Design review: a minibinder against a Paenibacillaceae DUF3024 domain-containing protein

Target sequence: MDTWTAKRLEALLRGYISEKIPPSMRTAVRIVYRLEADRVTLTEERPESPREGWTGKDLAQFRLERGAWSVYAKQGEGPEEWVAARSIEPRMDFEDQLEQFELDREGLFWK

Starting binder sequence: SMRLIPYMVRRFGENLRKYGGLFSEEYKRKFRKVLEAIASGDNAKIRKKFEEAAELQHKELEEIYREAERENQ

Modelled complex:
Amino acid sequence: MDTWTAKRLEALLRGYISEKIPPSMRTAVRIVYRLEADRVTLTEERPESPREGWTGKDLAQFRLERGAWSVYAKQGEGPEEWVAARSIEPRMDFEDQLEQFELDREGLFWK
Amino acid sequence: SMRLIPYMVRRFGENLRKYGGLFSEEYKRKFRKVLEAIASGDNAKIRKKFEEAAELQHKELEEIYREAERENQ
């Protein structure tokens, strides 16, 4: 994806994450994102223990496929353990998909 | 909003299971009040008790992290 689009997505993601996880909860949970050419991955980070640092668990991946954003949920731990979220149809507007991720009607992401 | 609270309650419960010995008895009592509020179904009470527990957990985790950093220096 081009640089302008990437910057717009980063602004949307930062705003969403900031609203989702208030400052008083960021010692217990963090949400981070990774932006790639054709996808965005959201990961939940949690302390393994206070002295052992933080570990990540993937929550969702938004993939740009055939001009639309598909939403995937993590089924397992491997890179091939992604499964498409059946109730979320692919859409061109990334913000629509972020809203569906927040709503999480099937309980796939915010477990 | 209300969706955040069930998610965070699960994460707070996991924290207590993994390192509950690091948390105060006051925090454990406040977390039990959150669970009781959830059982009551009163959304205003749930939010109030959750916010109280979250604020205390945050303060205690900050101190725990600060102590861990000192010990690693």

All structures and shifts in binding described here were predicted by computation, and none was measured in the lab.

1. The first change to the binder was R10Q, in helix 1. R10 hydrogen-bonded to the backbone of target W110 and K111 and lay against K111. Note on R10Q: predicted binding went down. The glutamine only grazed K111, which suggested that it was too short to replace the arginine at the target's C-terminus. The starting design remained the baseline.

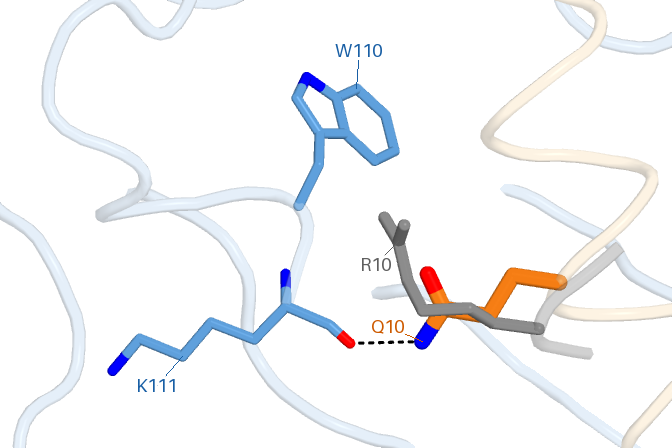
R10Q beside target W110 and K111, with the old side chain in gray, the new one in orange and target residues in blue. Each close-up shows one of several predicted models, with close polar atoms joined by dashes; the text follows the consensus of the predictions, so the two can differ.

2. Y65M replaced a helix 3 tyrosine that touched target T27, P47 and W54 and hydrogen-bonded to the T27 backbone. The computed call on Y65M: worse. Methionine met target P47 and P50 but gave up T27 and W54, a plausible source of the drop. The change was set aside.

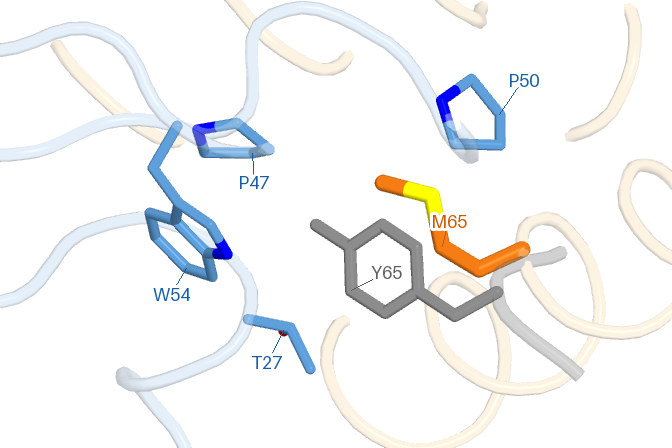
Y65M with target T27, P47, P50 and W54.

3. Y19M/E62L changed helices 1 and 3 together. Y19 rested on target S49 and P50 and hydrogen-bonded to the P47 backbone, while E62 hardly reached target T27. With the binder so altered, its predicted grip tightened, and this became the baseline. M19 lay against P47 and P50, L62 settled on T27, and binder E71 gained a salt bridge to target R51. Nonpolar side chains probably suited the proline rings and the threonine methyl, though neither change could be credited separately.

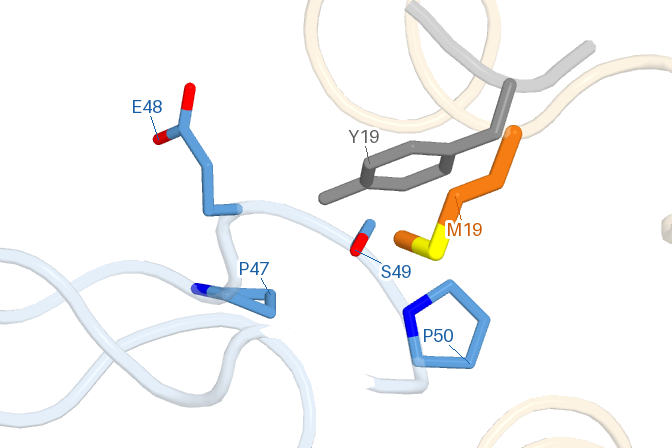
Y19M beside target P47, E48, S49 and P50.

4. L4Q put a polar side chain in helix 1, where leucine leaned on target K20. With L4Q, modelled binding came out about equal to the baseline. Glutamine made the same contact, so a hydrophobic residue did not seem essential there. L4 was retained.

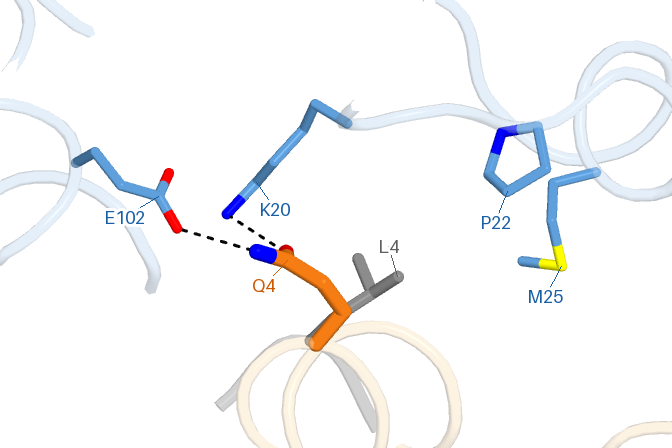
L4Q with target K20, P22, M25 and E102.

5. R11Q/N15S altered two helix 1 positions. R11 formed a salt bridge with target E44, hydrogen-bonded to the K111 backbone and lay against the like-charged R46; N15 skimmed target A28 and P47. Note on the pair: expected binding fell, and the baseline stood. Q11 touched target M25 and V29 and hydrogen-bonded to R46, while S15 only brushed A28. The bridge to E44 was gone, as were the links from binder R10 to target W110 and binder E14 to target R46. Damage to this polar network was the likely cost, although the two changes were not separated.

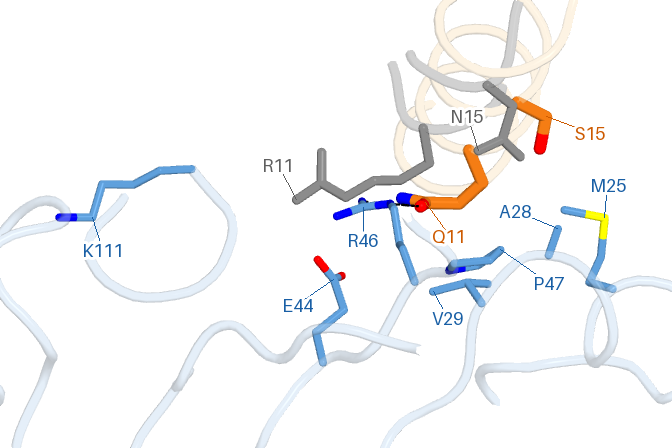
R11Q/N15S among target M25, A28, V29, E44, R46, P47 and K111.

6. Y7R removed a helix 1 ring that sat against target E44 and W110 and hydrogen-bonded to E44. The predicted call was worse, so Y7 stayed. Arginine still touched W110, but it ended up near the positive target K20 without pairing with E44. Binder R10 also lost its bond to W110. The missing hydrogen bonds and the charge repulsion may both have mattered.

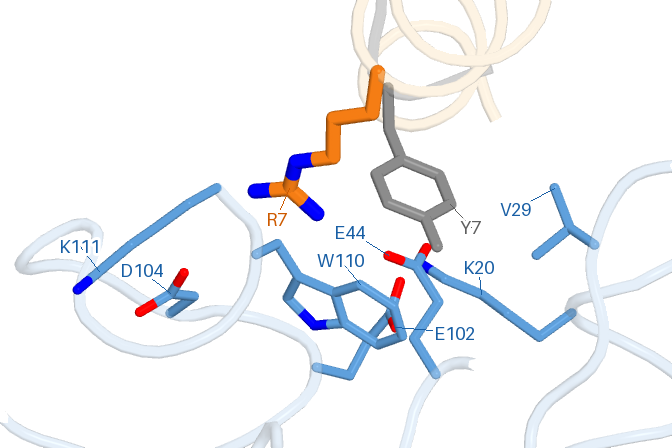
Y7R with nearby target residues, including K20, E44 and W110.

7. H58N shortened a helix 3 residue that both touched and hydrogen-bonded to target S24 and T27, the bond to S24 going to its backbone. The binder's modelled grip was thereby loosened severely, and the change was dropped. The variant could not be placed reliably on the target, leaving no new contacts to interpret. Presumably asparagine could not reproduce the reach and shape of the histidine ring.

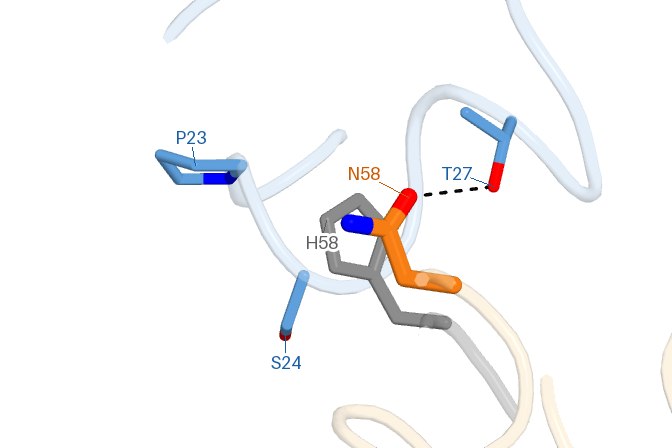
H58N near target P23, S24 and T27.

8. R3Q fell in the binder's N-terminal loop, where arginine made only glancing contact with target E102 and L103. With R3Q, predicted binding came out roughly level with the baseline. Glutamine found no consistent partner, but there had apparently been little to lose. R3 was kept.

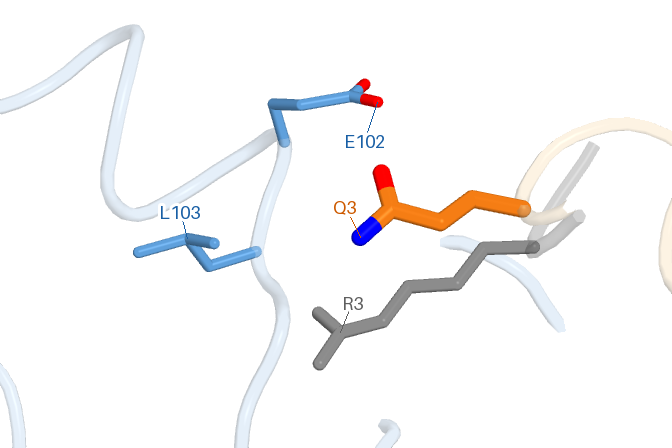
R3Q near target E102 and L103.

9. L61M exchanged a helix 3 leucine that rested on target T27 and A28. Note on L61M: computed binding went up, and the change joined the baseline. Methionine spanned target T27 and P47. Binder Y7, F12 and K18 gained contacts with target V29, A28 and P47 respectively, while binder Y65 let go of T27. The flexible, unbranched chain may have let both helices seat more comfortably.

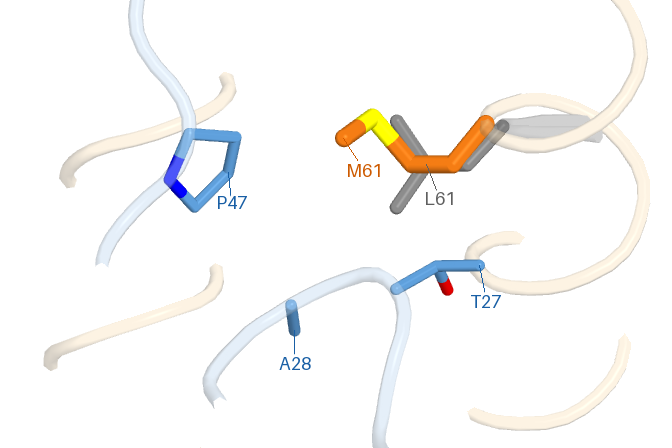
L61M with target T27, A28 and P47.

10. Q57K added a positive charge to helix 3, at a glutamine that scarcely met target T27 and A28. The call from the prediction: far worse. Lysine only grazed A28, and the losses elsewhere included binder Y7's contact with target V29 and binder K18's bond to the target P47 backbone. These modest shifts did not explain so large a drop. Q57 stayed.

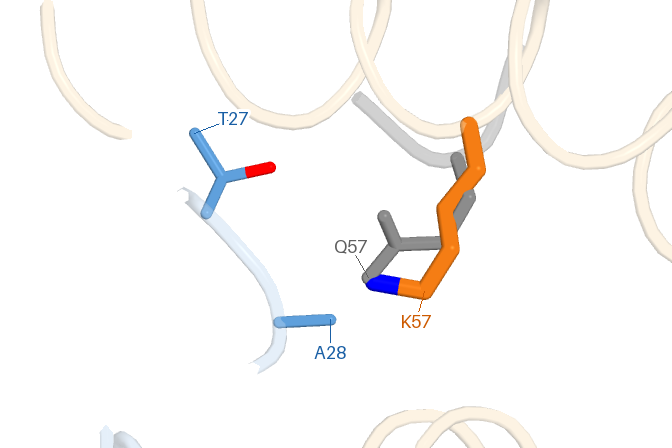
Q57K beside target T27 and A28.

11. F12L trimmed a helix 1 aromatic residue that lay on target A28. This alteration tightened the binder's predicted hold and was carried forward. Leucine contacted target M25 instead, and binder R3 gained a salt bridge to target E102 and contact with L103. The smaller side chain possibly fitted the nonpolar surface better, even though binder Y7 and M8 lost touch with target V29.

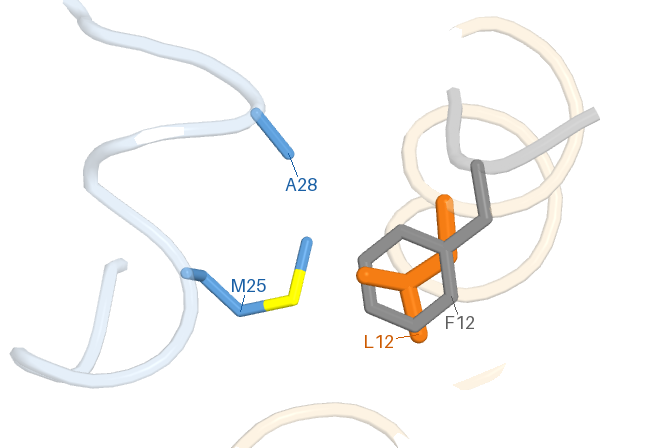
F12L with target M25 and A28.

12. Y65L returned to the helix 3 tyrosine, whose contact by now was a hydrogen bond to target W54. With Y65L, expected binding came out about the same as the baseline, which kept Y65. Leucine merely brushed target T27 and P50. The contrast with step 2 may have arisen because the tyrosine had already lost its hold on T27, though the replacements also differed.

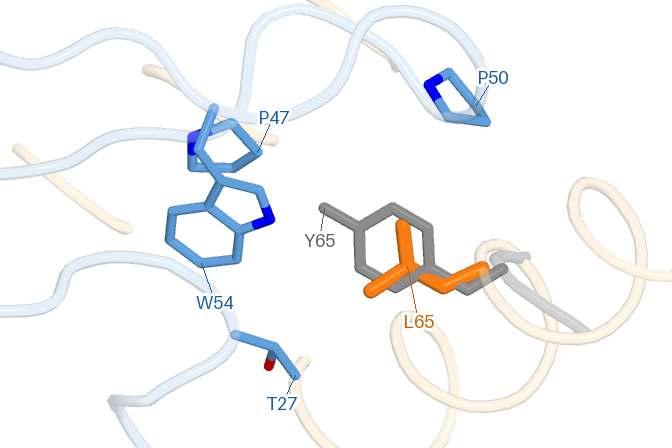
Y65L among target T27, P47, P50 and W54.

13. E55R/H58S made two changes in helix 3. E55 hardly reached target S24, whereas H58 lay against S24 and T27 and hydrogen-bonded to T27. Note on this pair: modelled binding declined, and neither change was kept. R55 remained marginal, and S58 touched only S24. Binder Q57 gained a hydrogen bond to T27 while binder N15 lost one. Removing the histidine was the likelier cause given step 7, but E55R was never tried alone.

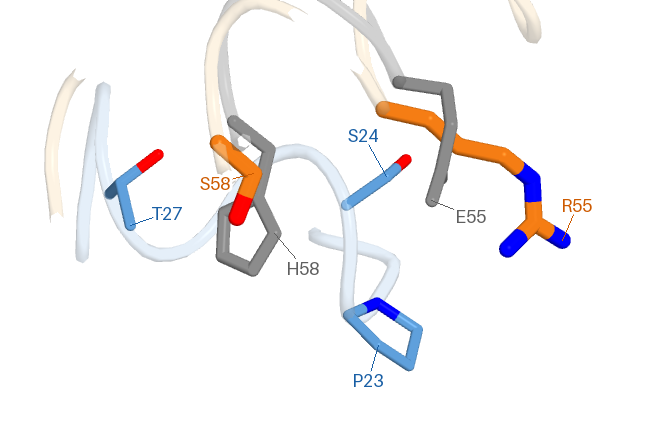
E55R/H58S near target P23, S24 and T27.

14. S1H enlarged the binder's first residue, which had faint contact with target E102. The computed call: no real difference. Histidine made similarly faint contact with target E19, consistent with a position at the fringe of the interface. The baseline was unchanged.

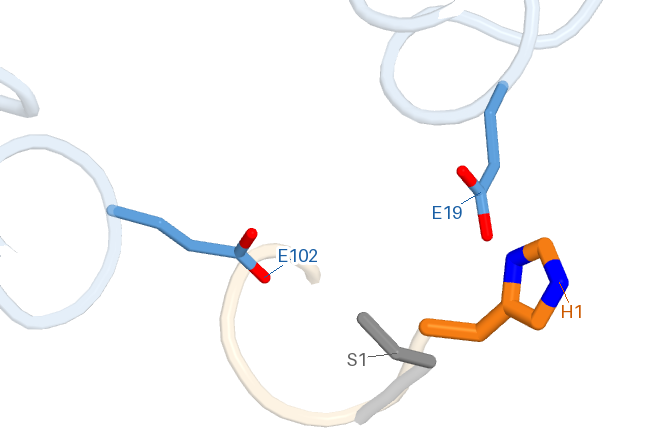
S1H with target E19 and E102.

15. R11W replaced the arginine that paired with target E44, bonded to the K111 backbone and touched V29 and R46. The altered binder's predicted grip was much looser, and R11 stayed. Tryptophan spread across target I21, M25, V29, E44, R46 and W110 and even hydrogen-bonded to E44. However, the E44 salt bridge and K111 bond vanished, as did binder R3's bridge to target E102. Broader contact apparently could not make up for the missing charge.

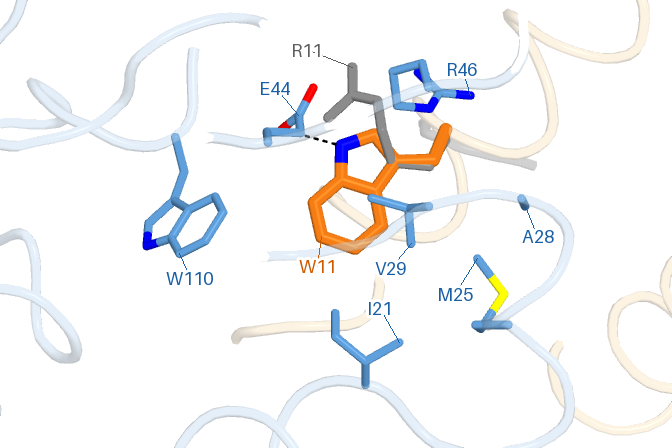
R11W among target I21, M25, A28, V29, E44, R46 and W110.

16. M8F introduced a ring in helix 1, where methionine sat on target P22 and M25. With M8F, computed binding came out close to the baseline, so M8 was retained. Phenylalanine kept both partners and added target I21 and V29. This hydrophobic patch seemed to accommodate extra bulk without rewarding it.

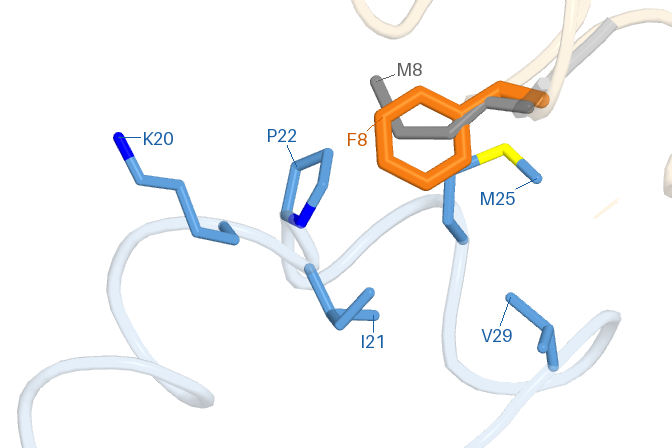
M8F with target K20, I21, P22, M25 and V29.

17. R11E/M19R reversed the charge facing target E44 and replaced the methionine resting on target S49 and P50. Note on R11E/M19R: predicted binding fell steeply, and the pair was discarded. E11 formed a salt bridge with target R46 but sat near the negative E44. R19 traded its nonpolar contacts for hydrogen bonds to the target backbone at P47 and E48. Losing the E44 pairing fitted the other position 11 variants, although M19R may have shared the cost.

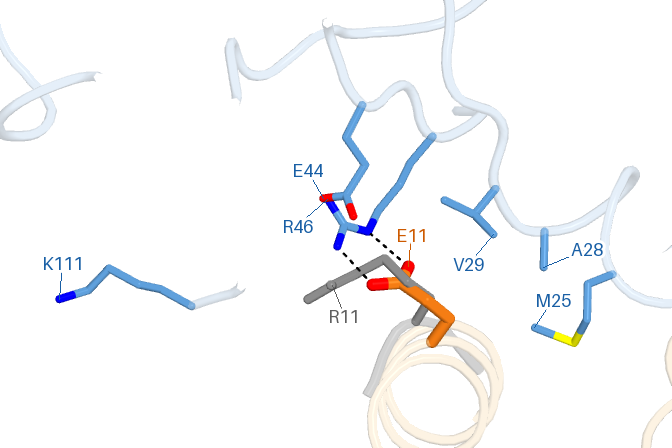
R11E among target M25, A28, V29, E44, R46 and K111.

The best design was the baseline set at step 11, carrying F12L/Y19M/L61M/E62L. Its predicted binding ranked far above that of the start, and its interface was modelled with confidence.

Final binder sequence: SMRLIPYMVRRLGENLRKMGGLFSEEYKRKFRKVLEAIASGDNAKIRKKFEEAAELQHKEMLEIYREAERENQ

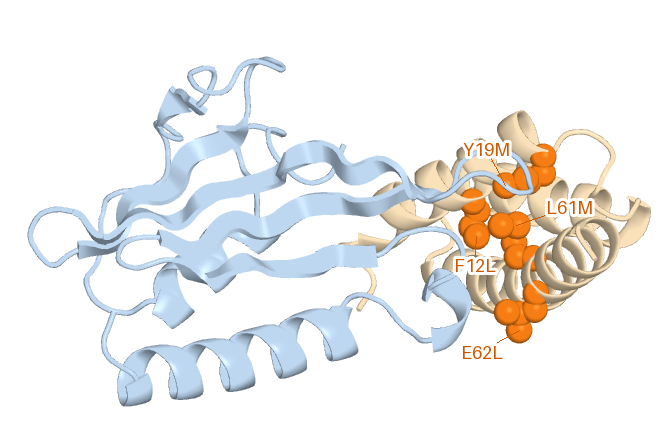
The whole final complex, with the target in pale blue, the binder in pale orange and side chains that differ from the start as orange spheres.

On binder helix 1, the predictions favored a polar network centered on target E44: a tyrosine at position 7 to hydrogen-bond with it, an arginine at 11 to pair with its charge, and an arginine at 10 to reach the target's C-terminal backbone. Binder E14, K18 and E71 formed salt bridges with target R46, E48 and R51 respectively, but were never varied. On helix 3, the predictions favored histidine at 58, against target S24 and T27, and glutamine over lysine at 57, for reasons that remained unclear.

Around those residues, the preferred designs had aliphatic side chains: leucine at 12 against target M25, methionine at 61 against T27 and, tested only together, methionine at 19 on P50 and leucine at 62 on T27. Binder positions 1, 3, 4 and 8 tolerated the changes tried, while position 65 gave mixed results. The predictions argued against removing the positive charge at 10 or 11, adding one at 7 or 57, shrinking H58, or assuming that a larger side chain would bind better simply because it touched more of the target.